# A nanobody against acyl carrier protein

The target, a eukaryotic acyl carrier protein: MQAVRAAVLKRMRVGVTAPWVQAPVVTNASRLFSAEAHGTYLDKHVVTDRVLSVVKKMQKVDSAKVTPNAHFQNDLGLDSLDTVEVVMAFEEEFAIEIPDADADKITSCADAIEYIASQPRAK

The starting nanobody, numbered sequentially: EVQLVESGGGLVQPGRSLTLSCAASGFISSFKTVGWYRQAPGKQRELVAAIRGGKTFYADSVKGRFTISRDNAKNSIYLQMNSLRPEDTALYYCAARRGPSSLFYWGQGTQVTVSS

Computed backbone of the complex, before any changes:
Amino acid sequence: MQAVRAAVLKRMRVGVTAPWVQAPVVTNASRLFSAEAHGTYLDKHVVTDRVLSVVKKMQKVDSAKVTPNAHFQNDLGLDSLDTVEVVMAFEEEFAIEIPDADADKITSCADAIEYIASQPRAK
Amino acid sequence: EVQLVESGGGLVQPGRSLTLSCAASGFISSFKTVGWYRQAPGKQRELVAAIRGGKTFYADSVKGRFTISRDNAKNSIYLQMNSLRPEDTALYYCAARRGPSSLFYWGQGTQVTVSS
């Protein structure tokens, strides 16, 4: 049966429209499933869906152009400050810190998906 | 607890300059990212400048005219605004964050009005 639906409960998480304003984060499932205390890698398909959702929330982004391979500057028209915003939005969404050296290499949705999927602490 | 207090706003003529200051009650050096947002009447709040990892970043609309800086000794963040235009009229907010798990700290805002 569907007793282990922890990924479903993450859709209750409210993203902020501005990365500088932190809305209360409601994480209501973790204590019910006793998360066996393993290092956790998110399913790459889950990471993809959440990455695309974060990018689609950017104010100047045309949602129709957001694909798993979309380049932030070339395809989505994001400037360097927008890229800082989207990286901060990824950090908030997945509860990770992205070092500056790695953030510099994230120039597309695909880059973000690969990086985040490789992070054992991403939530 | 950290408090951020903006100052330096006011009414200025187009083409003039203004410096905004943001004083922090805690050590500003502990913040990974600091920045300035603005919100014009009837518009959504937008990020205009940020410092992250020692690098500065600017929205295209202000690049070349605005300069963000931080002075850890004075525990302050600054926004130098040159060549001001009427479209820069907004309430300007200072914001700061230590890391991805910490709360954003947010000021009350300081009004900048650019008008003849």
């Amino acid at each position: 049966m569907q007793a282990v639906r922890a990924a479903v409960l993450k859709r209750m998480r409210v993203g902020v429209t501005a990365p500088w304003v932190q809305a209360p984060v409601v994480t209501n499932a973790s204590r019910l499933f006793s998360a066996e205390a393993h290092g956790t890698y998110l399913d790459k398909h889950v990471v993809t869906d959440r990455v695309l959702s974060v990018v689609k929330k950017m104010q100047k982004v045309d949602s129709a152009k957001v694909t798993p391979n979309a380049h932030f500057q070339n395809d989505l028209g994001l400037d360097s400050l927008d890229t800082v915003e989207v990286v901060m939005a990824f950090e908030e969404e997945f509860a990770i810190e992205i070092p500056d050296a790695d953030a510099d290499k994230i120039t597309s949705c695909a880059d973000a998906i690969e990086y985040i999927a490789s992070q054992p602490r991403a939530k | 607890e950290v408090q951020l207090v903006e100052s330096g706003g006011g009414l200025v003529q187009p083409g003039r300059s203004l410096t905004l200051s943001c004083a922090a009650s805690g050590f500003i050096s502990s913040f990974k990212t600091v920045g300035w947002y603005r919100q014009a009447p009837g518009k959504q709040r937008e990020l205009v400048a940020a410092i992250r990892g020692g690098k500065t970043f600017y929205a295209d609309s202000v690049k070349g005219r605005f300069t963000i800086s931080r002075d850890n000794a004075k525990n302050s963040i600054y926004l130098q605004m040159n060549s001001l235009r009427p479209e820069d009229t907004a309430l300007y907010y200072c914001a700061a964050r230590r890391g991805p798990s910490s709360l954003f700290y947010w000021g009350q805002g300081t009004q900048v009005t650019v008008s003849s």

All structures and binding effects here are predicted, not measured, and may be mistaken.

## CDR1 and CDR2

Would changing the binder's lysine 32 to arginine disrupt binding? No, predicted binding looks undisturbed. In CDR1, Lys32 already forms salt bridges with the target's Glu91 and Glu97. Arginine keeps both, adds one to Asp100 and hydrogen-bonds to the Ile98 backbone, yet these extras bring no clear gain. Lysine stays.

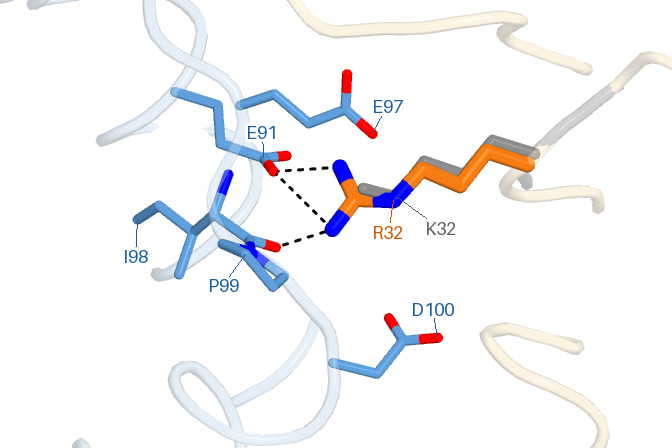
Lysine 32 to arginine, with the old side chain gray, the new one orange and target residues, including Glu91, Glu97 and Asp100, blue. Each close-up shows one of several predicted models, with close polar atoms joined by dashes; the description keeps to bonds found in a majority of the models.

Does changing arginine 52 to asparagine and alanine 59 to proline, both in CDR2, reduce affinity? Yes, predicted affinity falls sharply. Arg52 bridges to the target's Glu91 and Asp100 and hydrogen-bonds to its Ile98 backbone, while the binder's Ala59 only grazes target Asp79 and Leu81. The variant cannot be placed reliably and is dropped. Lost charge may be responsible, but proline could also strain the backbone.

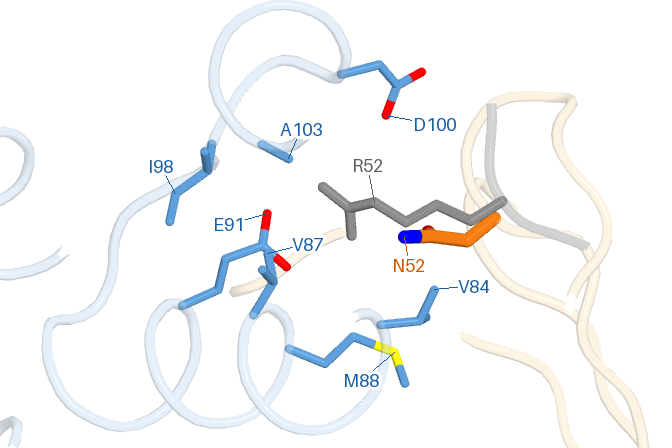
Arginine 52 to asparagine, overlaid on the parent's pose near target Glu91, Ile98 and Asp100.

Is binding diminished by changing threonine 33 to methionine in CDR1? No, it is predicted to be undiminished. The pose shifts, but both side chains rest against the target's Met88, so the extra length finds no new partner. The parent sequence stands.

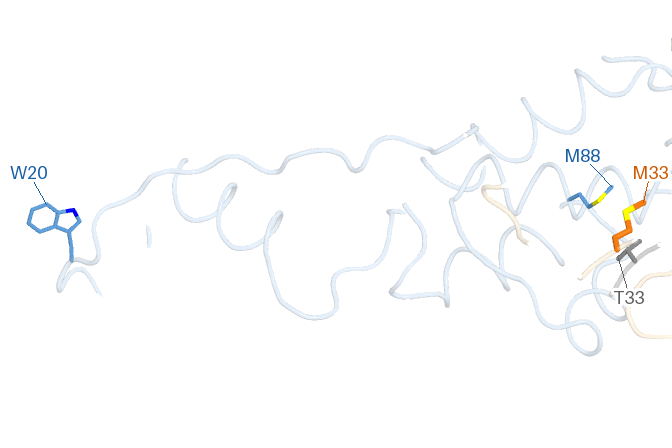
Threonine 33 to methionine, with target Trp20 and Met88.

Does changing glycine 35 to isoleucine make the association less stable? No, modelled stability is about the same. This CDR1 position gains a contact with the target's Met88. As the binder shifts, however, its Arg52 trades target Glu91 and Ile98 for Asp104. Gains and losses may cancel, and glycine stays.

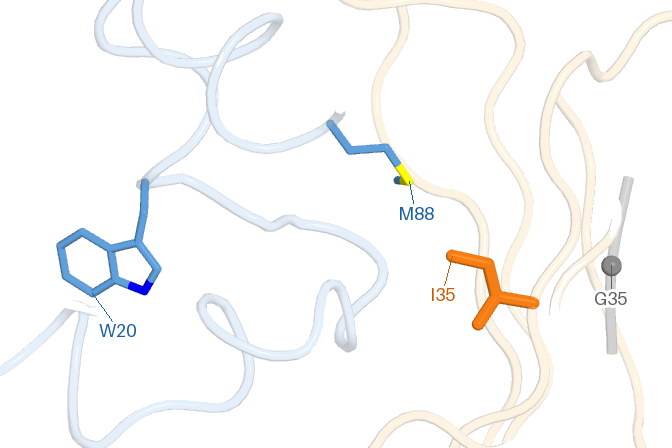
Glycine 35 to isoleucine, with target Trp20 and Met88.

Is changing threonine 33 to arginine, with phenylalanine 57 to tyrosine, beneficial, detrimental or neutral? Detrimental, by prediction. Arg33 exchanges packing against the target's Met88 for a salt bridge to Glu91. In CDR2, Tyr57 keeps target Leu81 and Val84 but loses Ser80. Charge may be a poor substitute for nonpolar contact at 33, though this round cannot separate the edits. Neither is kept.

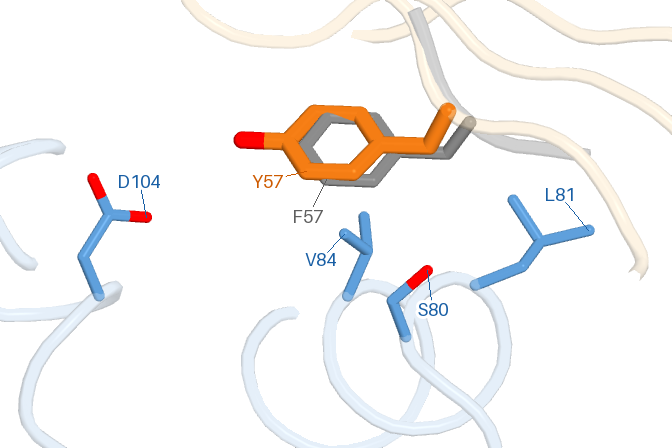
Phenylalanine 57 to tyrosine, with target Ser80, Leu81 and Val84.

## Around the target's Met88

In your view, does changing arginine 97 to tyrosine in CDR3 push affinity up or down? Up, the prediction says. Arg97 only brushes the target's Met88, Glu91 and Glu92. In a shifted pose, tyrosine lies against Met88 and Glu92 and hydrogen-bonds to both glutamates. A ring tipped with a hydroxyl seems to suit this partly greasy, partly acidic patch. Tyr97 enters the parent sequence.

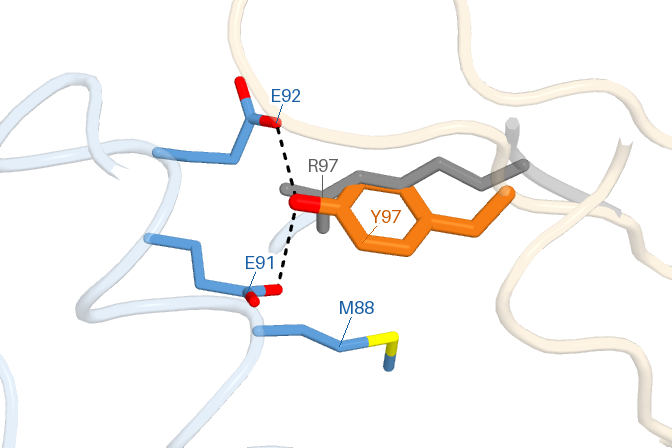
Arginine 97 to tyrosine beside target Met88, Glu91 and Glu92, with the old binder overlaid on the new pose.

Would changing threonine 33 to valine disrupt binding? No, it enhances predicted binding. Valine replaces a hydroxyl with a methyl and still meets the target's Met88, plausibly a better nonpolar match at the same size. The pose also adjusts: binder Lys32 settles against target Glu91, while binder Arg52 gives up its bonds to Glu91, Ile98 and Asp100 to lean on Asp100 and bridge to Asp104. Val33 is carried forward.

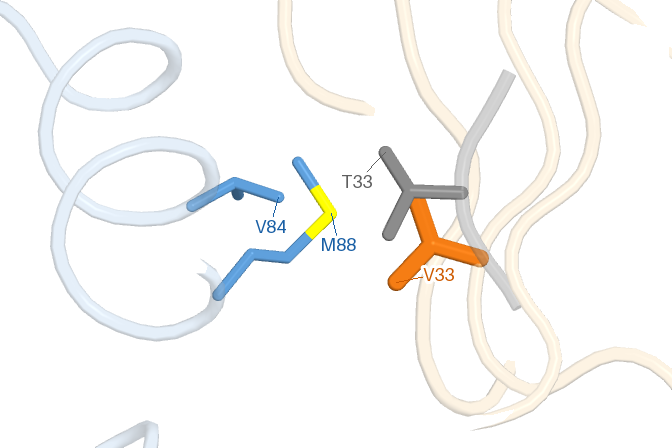
Threonine 33 to valine, with target Val84 and Met88.

## Along CDR3

Does changing serine 102 to leucine reduce affinity? No, computed affinity seems steady. Neither residue makes a lasting target contact here. As the pose moves, binder Phe104 meets target Val8, and framework Gln44 loses its hydrogen bond to target Gln59. The edit is set aside.

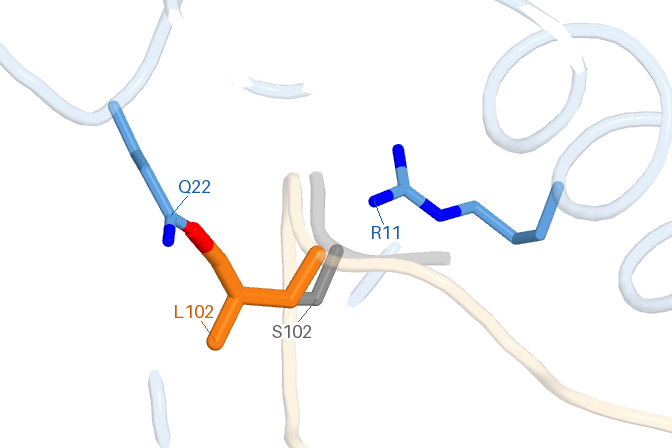
Serine 102 to leucine near target Arg11 and Gln22, with the old binder overlaid on the new pose.

Is binding diminished by changing tyrosine 97 to valine? Yes, predicted binding is greatly diminished. Valine scarcely reaches the target's Met88, and its side chain cannot hydrogen-bond to Glu91 or Glu92. The binder's Lys32 and Arg52 lose packing too. Being nonpolar is apparently not enough here, and tyrosine stays.

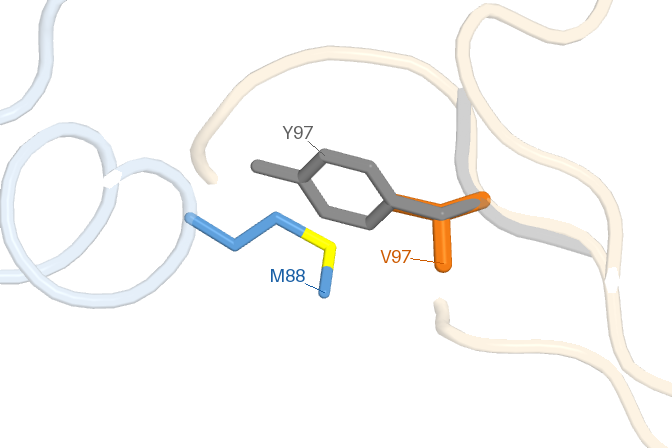
Tyrosine 97 to valine beside target Met88, with the old binder overlaid on the new pose.

Does changing tyrosine 97 to arginine and leucine 103 to tyrosine make the association less stable? Yes, the modelled association weakens. Arg97 contacts the target's Met88, bonds to its backbone and bridges to Glu91, but leaves Glu92 unengaged. Position 103 loses a faint touch on target Met12. The result agrees with the earlier preference for Tyr97, although either edit could contribute. Both are dropped.

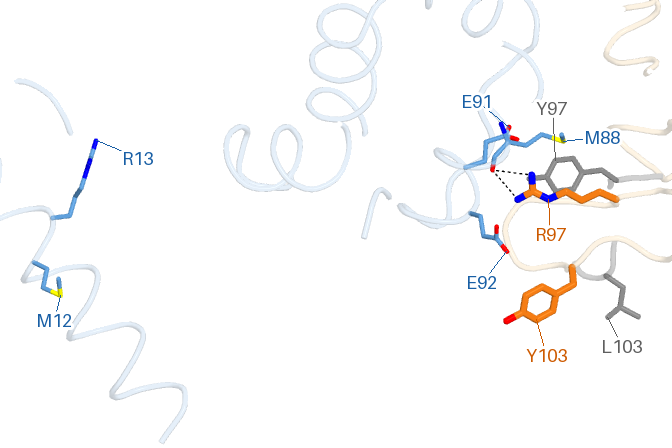
Tyrosine 97 to arginine and leucine 103 to tyrosine, with target Met12, Met88, Glu91 and Glu92.

Would you call serine 101 to glycine beneficial, detrimental or neutral? Neutral, as computed. Serine merely skims the target's Glu92, and glycine skims Glu92 and Arg11, so there seems little to lose. The parent sequence is unchanged.

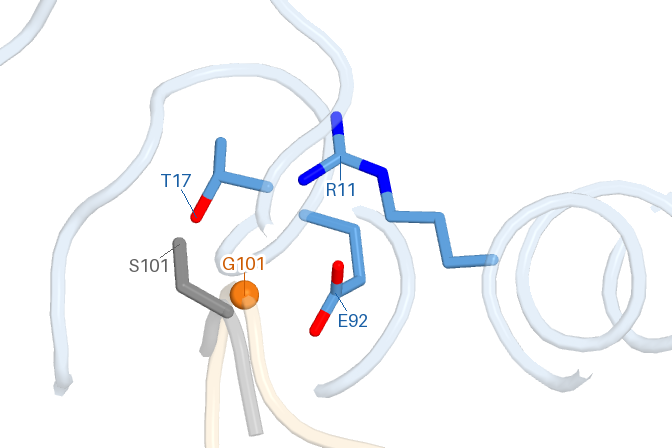
Serine 101 to glycine, with target Arg11, Thr17 and Glu92.

Which way does affinity move with arginine 98 to serine, serine 101 to threonine, serine 102 to leucine and phenylalanine 104 to methionine together? Up, in the prediction, and all four are kept. Ser98 and Thr101 have no steady target partner, and Met104 takes over phenylalanine's contact with target Met88. Leu102 now lies against the target's Glu91, Ala95 and Ile96. Meanwhile binder Pro100 releases target Glu91 and Ala95, and Tyr97 loses its hydrogen bond to target Glu92. Leu102 was neutral alone, so its neighbors may reposition the loop to let it reach, but no single edit can claim the gain.

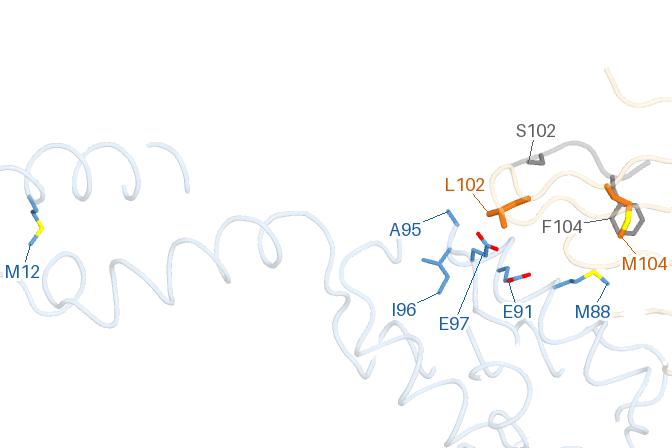
Serine 102 to leucine and phenylalanine 104 to methionine, with target Met88, Glu91, Ala95 and Ile96.

## CDR2 and the neighboring loops

Would changing threonine 56 to proline disrupt binding? No, modelled binding looks undisturbed. This CDR2 position holds no steady target contact either way and seems to tolerate proline, despite a shift in pose. Threonine stays.

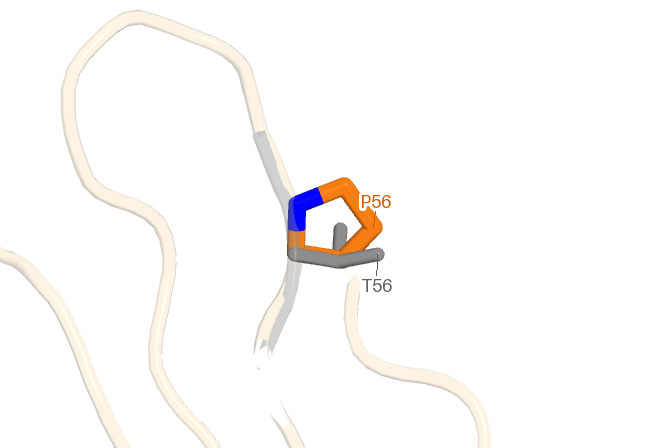
Threonine 56 to proline, with the old binder overlaid on the new pose and no target residue near enough to draw.

Does changing phenylalanine 57 to methionine reduce affinity? No, predicted affinity holds steady. Methionine covers the same target residues, Ser80, Leu81 and Val84, suggesting that a ring is not essential. Elsewhere, packing against target Glu97 passes from the binder's Lys32 to its Leu102. The edit is not kept.

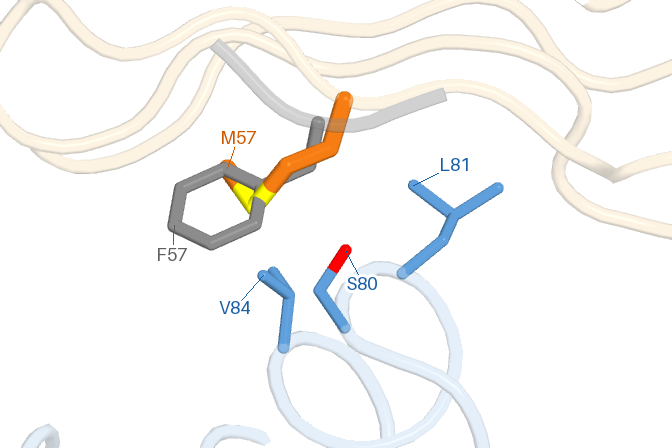
Phenylalanine 57 to methionine, with target Ser80, Leu81 and Val84.

Is binding diminished in the variant combining lysine 32 to methionine, valine 33 to isoleucine, lysine 55 to alanine and methionine 104 to tyrosine? Yes, severely, by prediction. No trustworthy pose emerges, so only the old contacts offer clues. The two lysines supply salt bridges to the target's Glu91, Glu97, Asp100 and Asp104, which neutral replacements cannot make. Larger residues at 33 and 104 might also crowd target Met88. The causes cannot be separated, and the parent sequence stands.

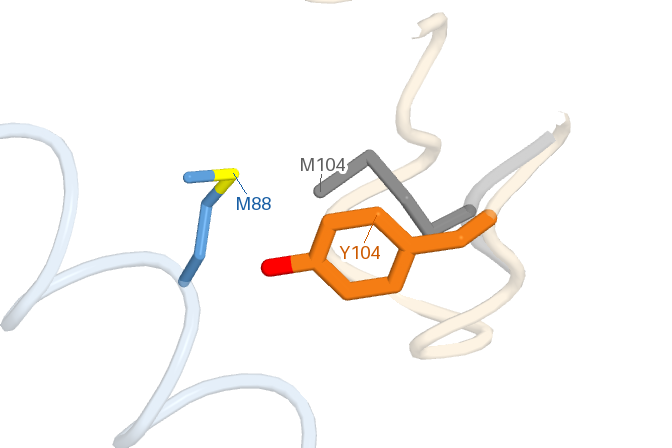
Methionine 104 to tyrosine, overlaid on the parent's pose beside target Met88.

Does changing phenylalanine 57 to tyrosine and leucine 103 to threonine make the association less stable? No, it is predicted to become more stable. Tyr57 retains the target's Ser80, Leu81 and Val84, position 103 has no steady partner before or after, and binder Lys32 loses its bridge to target Asp100. These contacts do not explain the gain. Both edits are kept, and since Tyr57 also appeared in a losing pair, its own worth is uncertain.

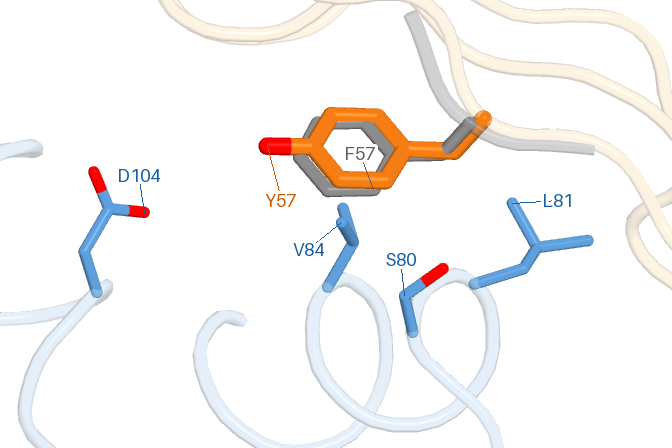
Phenylalanine 57 to tyrosine, with target Ser80, Leu81, Val84 and Asp104.

Is valine 33 to phenylalanine beneficial, detrimental or neutral? Detrimental, as modelled. Both residues contact the target's Val84 and Met88, but binder Lys32 now loses its hold on target Glu97, while binder Arg52 trades packing against target Asp100 for Val84, Glu91 and Ile98. The bulky ring probably unsettles its neighbors. Valine stays.

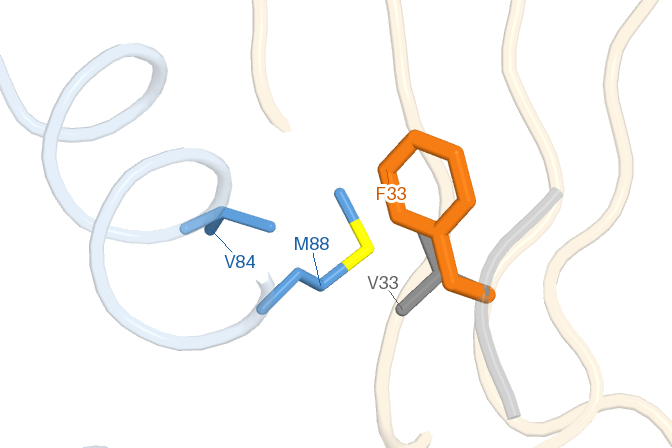
Valine 33 to phenylalanine beside target Val84 and Met88, with the old binder overlaid on the new pose.

## The whole interface

The best design carries Val33, Tyr57, Tyr97, Ser98, Thr101, Leu102, Thr103 and Met104. It has a confidently modelled interface and is predicted to bind far better than the starting nanobody.

Its sequence: EVQLVESGGGLVQPGRSLTLSCAASGFISSFKVVGWYRQAPGKQRELVAAIRGGKTYYADSVKGRFTISRDNAKNSIYLQMNSLRPEDTALYYCAAYSGPTLTMYWGQGTQVTVSS

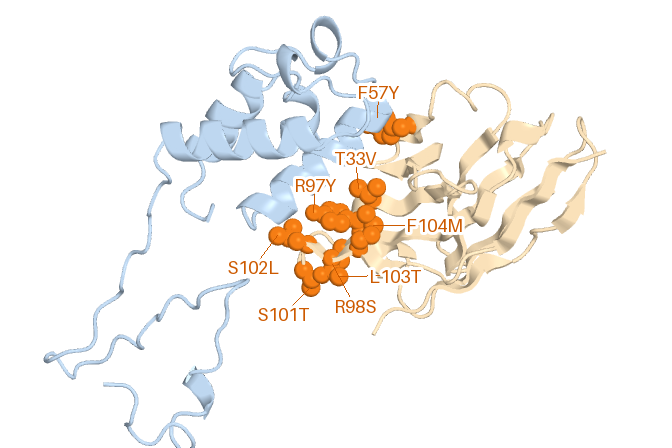
The final complex, with the target pale blue, the binder pale orange and side chains that differ from the start as orange spheres.

So what does this target want? The predictions favor nonpolar cover for its Met88, with positive charges facing the acidic residues nearby. The clearest preferences are a compact, nonpolar valine at binder position 33 and a tyrosine at 97, which both packs and hydrogen-bonds. The binder's Met104 adds to that cover and its Leu102 lies along target Ala95 to Glu97, though their support comes only from a combined edit.

Against the target's Leu81 and Val84, the predictions accept an aromatic residue or methionine at binder position 57. They favor keeping lysine or arginine at 32, facing target Glu91 and Glu97, and probably Arg52, facing Asp100 and Asp104. They disfavor valine or arginine at 97, a bulky ring at 33, and combinations that strip positive charge from CDR1 or CDR2.